# Minibinder mutations against RimP

The target was ribosome maturation factor RimP from Spirochaetales.

Target sequence: MVDSDIYRKDLEELLAGAGLSLVELNVSRHRGSVQVRAVVYAPGGTGIDECARAHRLIQPRLQVLLSEPDFHLEVASPGVDRWIRSDREYSIFEGRGVRILLREGGEWLTGRIVKADPSGLTIRNARGERTLEYASIAKARLDYAQEGA

Starting minibinder: DEEVIKALEEIFERDFFKEFVDDSEIRKKALKFLKEKFEKGELSKEKTFIAKDYEIKGKVTTDENGKRYLLVWAKKKINGLPHHGFTKRKLN

The two are predicted to dock like this:
Amino acid sequence: MVDSDIYRKDLEELLAGAGLSLVELNVSRHRGSVQVRAVVYAPGGTGIDECARAHRLIQPRLQVLLSEPDFHLEVASPGVDRWIRSDREYSIFEGRGVRILLREGGEWLTGRIVKADPSGLTIRNARGERTLEYASIAKARLDYAQEGA
Amino acid sequence: DEEVIKALEEIFERDFFKEFVDDSEIRKKALKFLKEKFEKGELSKEKTFIAKDYEIKGKVTTDENGKRYLLVWAKKKINGLPHHGFTKRKLN
């Protein structure tokens, strides 16, 4: 099984030049062929055109990086209700609405992502800003309802 | 040609695509629709299957080098908001 992280930085840089973020990359071998799954994001909207553009950019770059002439590539948007799968994703989704379950007390916290960096995650809602350590988060998901008034 | 039919079946059986079209009856109907459009020679243009909160499109295209590809798009609405997927399969 190939570790996807060795390709991630190259593809992130490539996609950034086109205004796209790489949310998720999975590279695996299935029945003698390499299977690649990429989730991409554009702050202005990630539709079919953005996914097709990402596919057009990723395919030839991975052909070089994998040294594999035949592999299957699937590209998707993250979905408006995506469960966050790594701390890295919070910075990608800055400005988006989120629902967070805190480990202590079982409290749900909702708001918009204001800032995400290695030191923590800052969200804002009607009660103000709150900065969280990533370790305090049990799980989190994108929540479009938090993006309205 | 049998290559397109096989490619359509393989795409619809992948776990990634099942995530986007997560209703098995809609997957079956969409696959049947695209197969029928292909058999009638109609997939040289994009054909769209629509049901409930799903929209699935298919097209066979040829690049400048004569290589053929099967393109499949899927859209699923979640609370009225779209979630998109796209895949492209090289044909022999």

All structures and binding effects described here were predicted by computation, and none was measured in an experiment.

## Mutant 1: E19K

E19, in the binder's second helix, formed a salt bridge with target R37. With lysine there, the design ranked lower than the starting baseline and was set aside. The model could not place this mutant with confidence, but charge reversal probably turned attraction to R37 into repulsion.

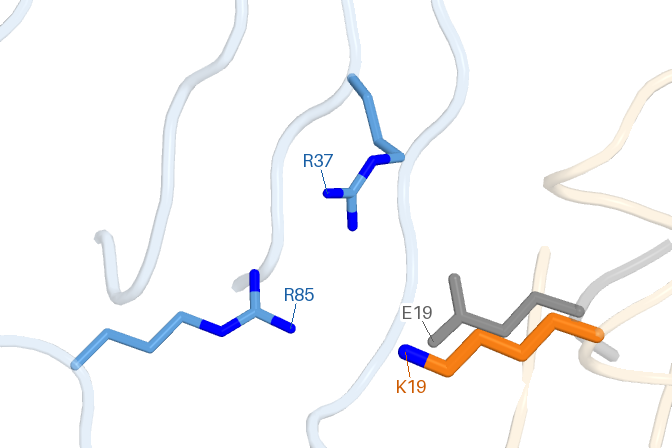
E19K near target R37 and R85, with the old side chain gray, the new one orange and target residues blue. These views use one predicted model apiece and draw its polar contacts as dashes; some don't hold up in repeat predictions, and the text doesn't count them.

## Mutant 2: F86Y

In the binder's fourth strand, F86 rested against target helix residues A52 and H55 and made backbone hydrogen bonds with target V75. Tyrosine left the ranking essentially unchanged and was not adopted. It preserved those contacts and reached target C51, while binder H83 gained contact with target P78. The site seemed to accommodate the extra hydroxyl without profiting from it.

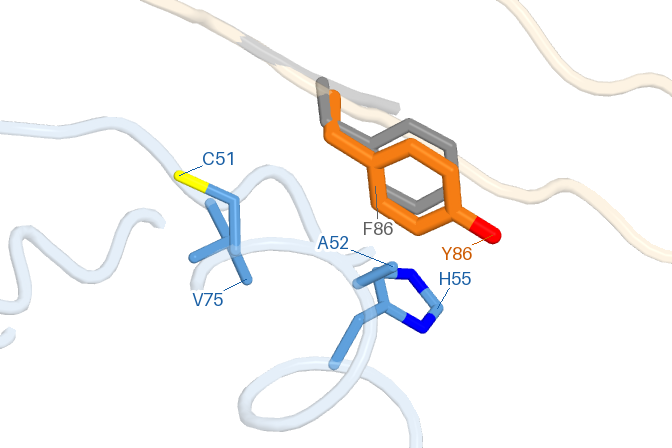
F86Y with target C51, A52, H55 and V75.

## Mutant 3: H84F

H84, on the same binder strand, lay against target G47 and I48, with its backbone hydrogen-bonded to target S77. H84F outperformed the baseline in silico and replaced it. The contacts stayed the same, so the gain may have come from their character: a nonpolar ring covers glycine and isoleucine without the cost of taking histidine's polar nitrogens out of water.

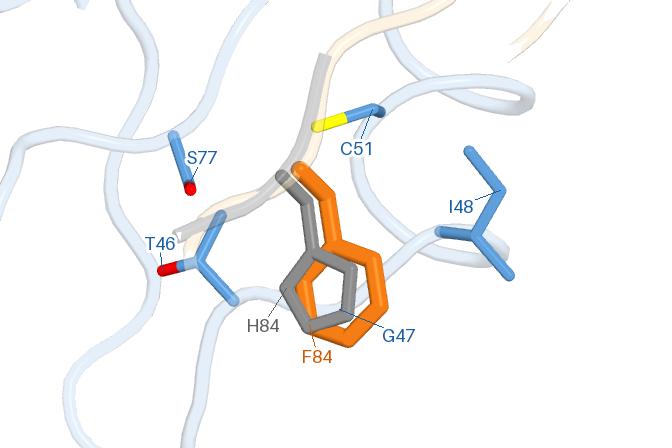
H84F with target T46, G47, I48, C51 and S77.

## Mutant 4: K57A

K57, in the binder's second strand, had no persistent contact with the target. Predicted affinity decreased with alanine, and the lysine was kept. A57 also stayed clear of the target, and the only difference was a new hydrogen bond from binder H83 to target S77. The contacts did not account for the decline.

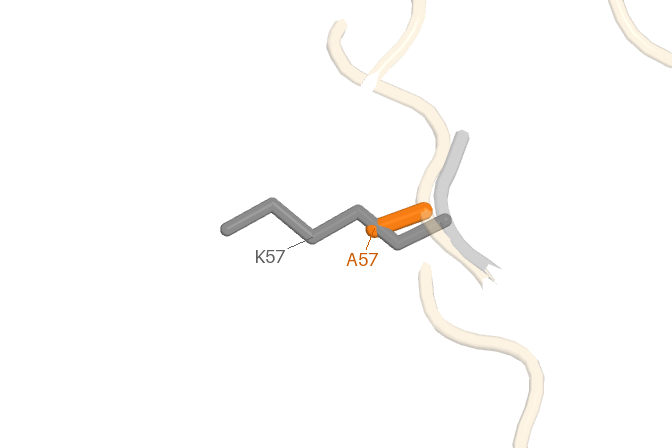
K57A, with no target residue near enough to be drawn.

## Mutant 5: R14S

Binder loop residue R14 leaned on target H72 and E74, hydrogen-bonding to the former and forming a salt bridge with the latter. R14S was predicted to impair binding and was dropped. Serine made only a hydrogen bond to E74, presumably because it lacked both the length to reach H72 and the charge to pair with the glutamate.

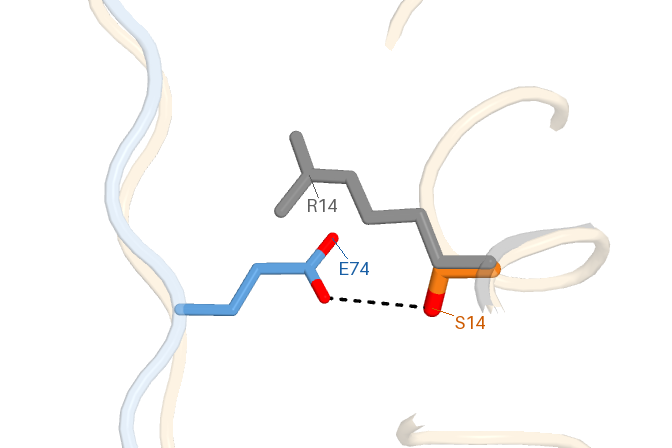
R14S beside target E74, with the old binder superimposed on the new pose.

## Mutant 6: F16L/F84L

Binder F16, in the second helix, lay across target strand residues R37, E74 and A76, while binder F84 covered target G47 and I48. The double mutant ranked far lower, leaving the baseline in place. No reliable binding pose emerged. Leucine is hydrophobic but lacks a broad, flat ring, which could have mattered at either site or both.

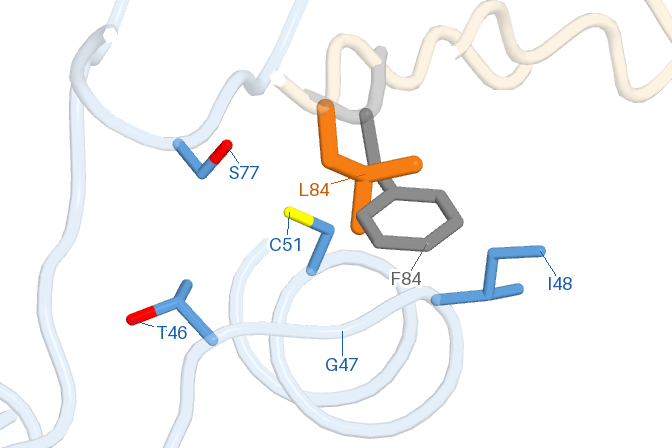
The F84L mutation with target T46, G47, I48, C51 and S77.

## Mutant 7: L81R

L81, in the binder's fourth strand, nestled against target V80 and Y144. The arginine mutant underperformed in silico and was discarded. It still touched both residues, and binder R14 and R89 added hydrogen bonds to target Q35 and H72, respectively. Placing a charge on a largely nonpolar patch probably cost more than those bonds returned.

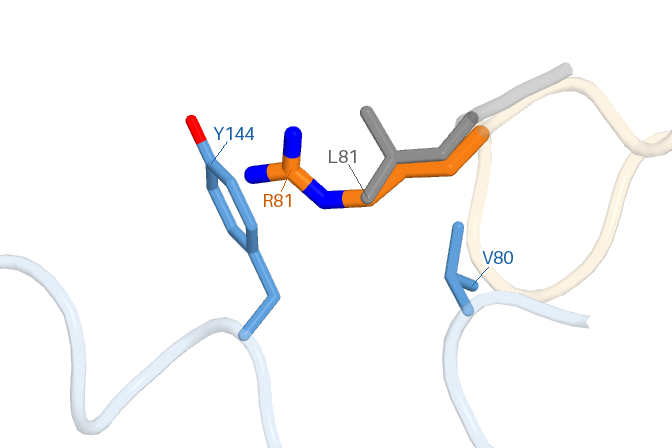
L81R with target V80 and Y144.

## Mutant 8: G85I

G85, between the two phenylalanines of the binder's fourth strand, only grazed target I48, V75 and A76. With isoleucine, predicted affinity increased greatly, and H84F/G85I became the baseline. The new side chain settled against target E74 and A76. Binder I78 also gained contact with target D81, although binder R14 lost its salt bridge to E74.

Isoleucine likely filled space that glycine had left empty. As a β-branched residue, it may also have steadied the strand that paired with the target's backbone.

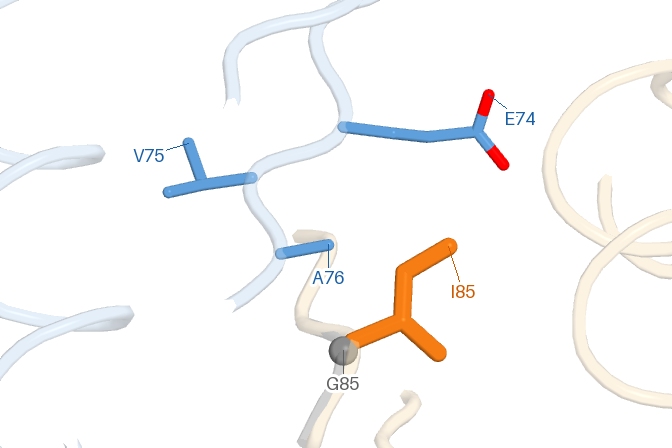
G85I with target E74, V75 and A76.

## Mutant 9: E19T/F84S

Binder E19 was paired with target R37, and binder F84 lay over target G47 and I48. Together, the mutations were predicted to impair binding severely, so neither was kept. T19 had no lasting target contact. S84 stayed against G47 and I48 and hydrogen-bonded to the target backbone from T46 to I48.

Nearby contacts shifted too: binder R14 regained its salt bridge to target E74, while binder I85 and T87 no longer rested on that residue. Losing the R37 salt bridge and losing the nonpolar ring were both plausible causes, and this mutant could not separate them.

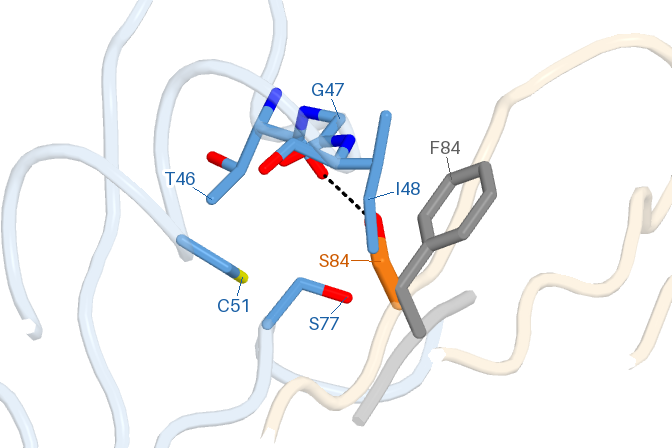
The F84S mutation with target T46, G47, I48, C51 and S77.

## Mutant 10: K88E

K88, farther along the binder's fourth strand, hydrogen-bonded to target H55 through its backbone. K88E ranked about level with the baseline, which was retained. Glutamate kept the bond, and binder E10 gained contact with target H72. A contact made through the backbone would be expected to depend little on side-chain charge.

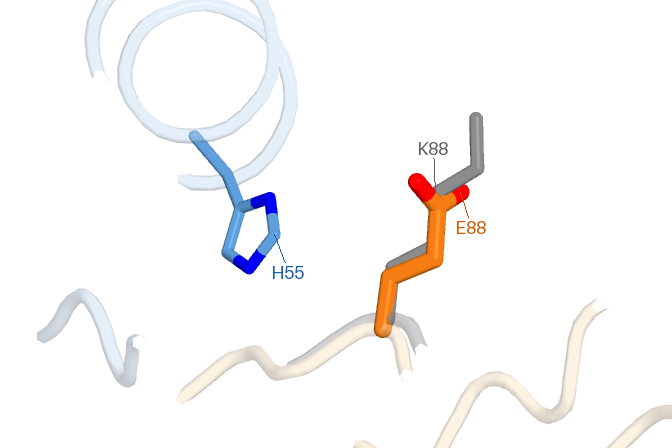
K88E beside target H55.

## Mutant 11: I78V/H83Q

Binder I78, in the third strand, touched target D81, and binder H83, in the fourth, touched G79 in the same target loop. This pair ranked higher, and both mutations joined the baseline. V78 rested on target V80. Q83 contacted G79 and V80 and hydrogen-bonded to the V80 backbone, while binder I85 lost contact with target E74.

Valine had found a nonpolar partner, and glutamine's flexible amide suited an exposed loop backbone. Either could have explained the gain, since neither was tested alone.

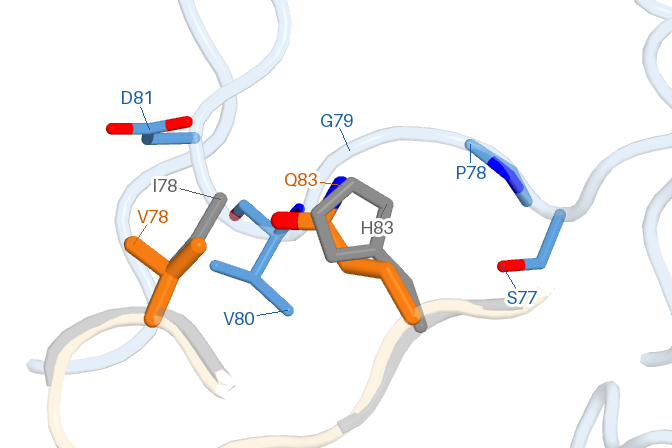
H83Q and I78V with target S77, P78, G79, V80 and D81.

## Mutant 12: K88E

In the current baseline, binder K88 only brushed target H55 and L73. Glutamate again made no appreciable difference to predicted affinity, and lysine stayed. E88 formed a backbone hydrogen bond to H55, but the similar results in both backgrounds suggested that charge mattered little here.

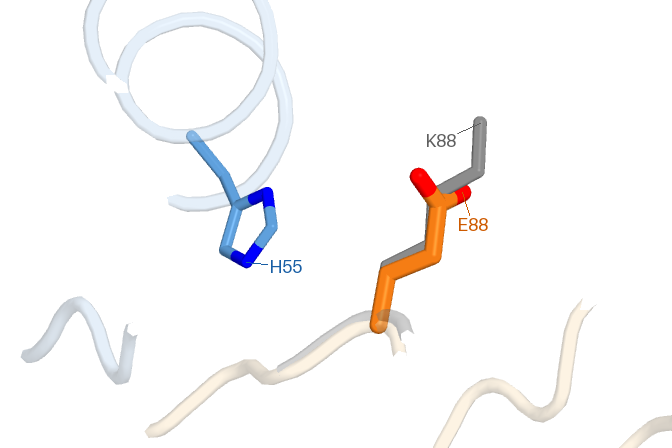
K88E next to target H55.

## Mutant 13: T87D/R89F

In the binder's fourth strand, T87 hydrogen-bonded to the backbone of target L73 and touched target E74, while R89 lay against target H72. The mutant underperformed the baseline in silico and was not carried forward. F89 maintained the H72 contact, but D87 lost the hydrogen bond and brought a negative charge close to E74.

Binder F17 also lost its backbone hydrogen bond to E74, while binder K88 gained contact with target H55. Repulsion between the carboxylates was a likely cause, though R89F may have contributed.

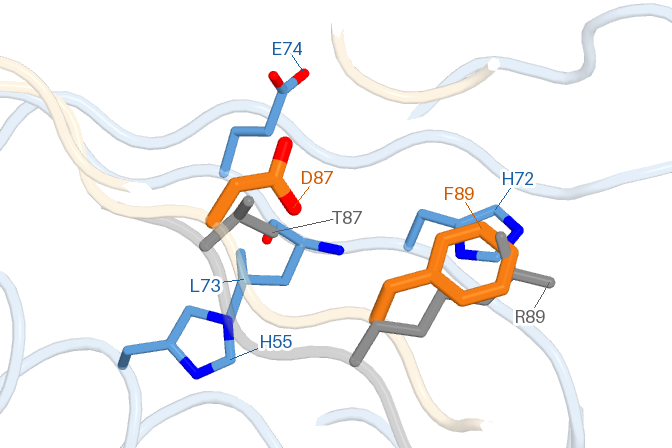
T87D and R89F with target H55, H72, L73 and E74.

## Mutant 14: F84N

Binder F84 covered target G47 and I48 and paired through its backbone with target S77. Asparagine decreased predicted affinity, so phenylalanine remained. N84 kept these contacts and added a hydrogen bond to the backbone of target T46. In line with the histidine and serine variants, this suggested that nonpolar coverage was worth more here than polar side-chain interactions.

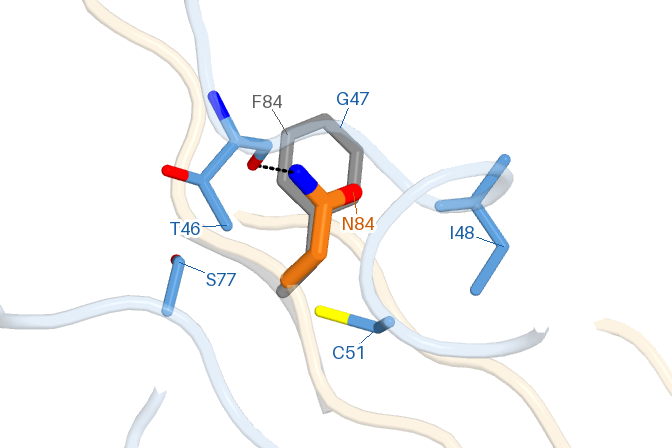
F84N with target T46, G47, I48, C51 and S77.

## Mutant 15: F86N

Binder F86 sat against target I48, A52 and H55, with backbone hydrogen bonds to target V75. F86N ranked far lower and was rejected. Its pose was too uncertain for contacts to be assigned. Since tyrosine had been tolerated, the likely requirement was a large aromatic ring against the target helix, which a small amide could not replace.

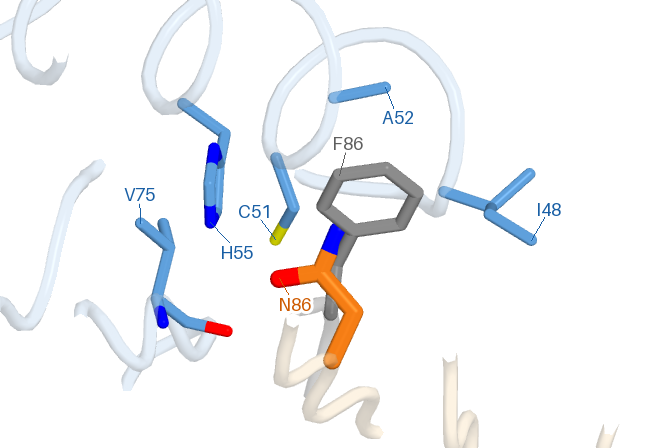
F86N with target I48, C51, A52, H55 and V75.

## Mutant 16: F16L

Binder F16 spanned target R37, E74 and A76. On its own, F16L was predicted to impair binding sharply, and the baseline stood. Leucine touched R37 and E74 but no longer reached A76. Binder F17 lost its backbone hydrogen bond to E74 and binder R89 left target H72, although binder K88 gained contact with target H55.

The ring seemed to help seat its neighbors as well as cover the target's sheet. F16L might therefore have been enough to explain the F16L/F84L result, leaving the effect of F84L unknown.

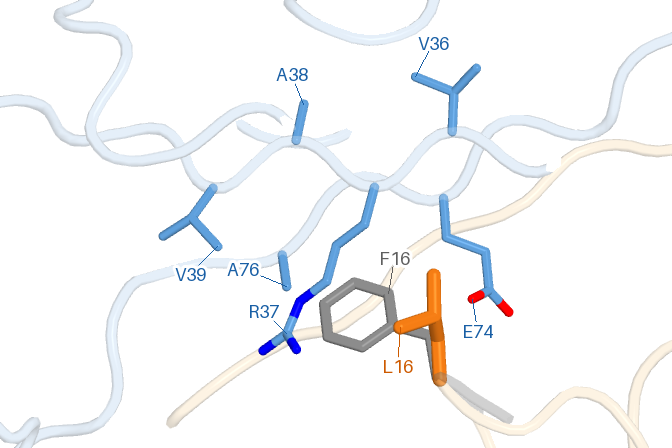
F16L with target V36, R37, A38, V39, E74 and A76.

## Mutant 17: L81D

Binder L81 bridged target V80 and Y144. The design ranked lower with aspartate, and leucine was retained. The aspartate touched only V80, while binder V78 and Q83 lost their contacts with that valine, including the glutamine's hydrogen bond. Both positive and negative replacements had now underperformed, pointing to a preference for an uncharged, hydrophobic side chain.

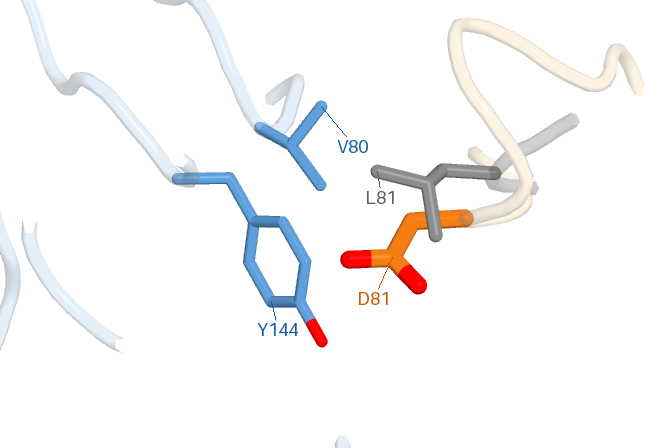
L81D with target V80 and Y144.

## Mutant 18: F16E/V78Y

Binder F16 lay over target R37, E74 and A76, and binder V78 rested on target V80. Predicted affinity decreased steeply for the double mutant, which was set aside. The binder adopted a different pose, in which E16 formed salt bridges with target R82 and R85, hydrogen-bonded to the backbone of target G79 and came near the like-charged target E24. Binder Y78 touched target Y144.

Given the F16L result, removing the ring probably contributed to the displacement, but the bulkier residue at position 78 could not be ruled out.

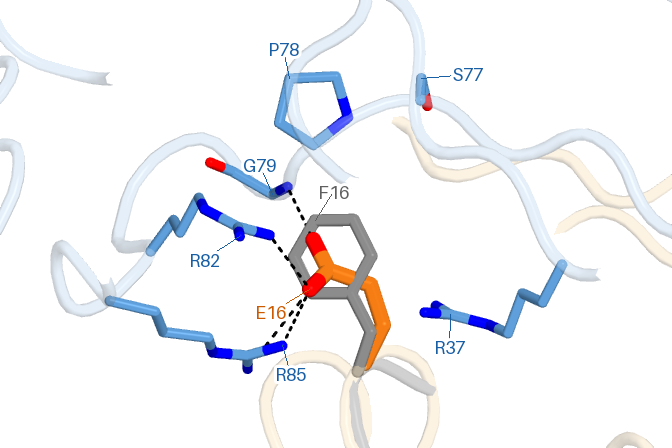
The F16E mutation with target R37, S77, P78, G79, R82 and R85, with the old binder superimposed on the new pose.

## Final design

The best design was I78V/H83Q/H84F/G85I. It ranked far higher than the starting binder, and its interface was predicted with confidence.

Final sequence: DEEVIKALEEIFERDFFKEFVDDSEIRKKALKFLKEKFEKGELSKEKTFIAKDYEIKGKVTTDENGKRYLLVWAKKKVNGLPQFIFTKRKLN

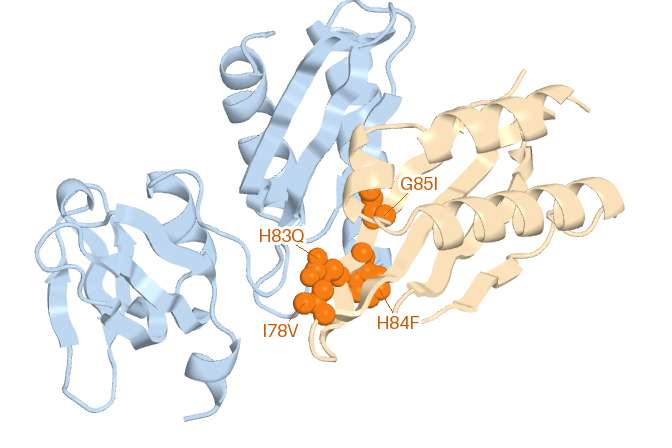
The final complex, with the target pale blue, the binder pale orange and side chains that differ from the start shown as orange spheres.

## What the predictions favored

The modelled interface centered on the binder's fourth strand, hydrogen-bonded to the target backbone at L73, V75 and S77. Along it, the predictions favored phenylalanine at binder position 84 over target G47 and I48, isoleucine rather than glycine at 85 against target A76, and phenylalanine or tyrosine at 86 against the target helix. Binder F16 supplied another important ring, across target R37, E74 and A76.

Around this core, the predictions favored an acidic residue at binder position 19 facing target R37, a long basic one at 14 near target H72 and E74, and a hydrophobic one at 81 against target V80 and Y144. Binder V78 and Q83 were favored as a pair beside target V80. Position 88 accepted either charge, while K57 was preferred to alanine for reasons the contacts did not reveal.

The changes to avoid, by these predictions, were removing the ring at binder position 16 or 86, placing a small polar residue at 84, charging 81, reversing the charge at 19 and shortening 14 to serine. An acidic residue at 87, next to target E74, was also suspect, though it was tested only alongside R89F. Added hydrogen bonds generally did not make up for lost nonpolar packing.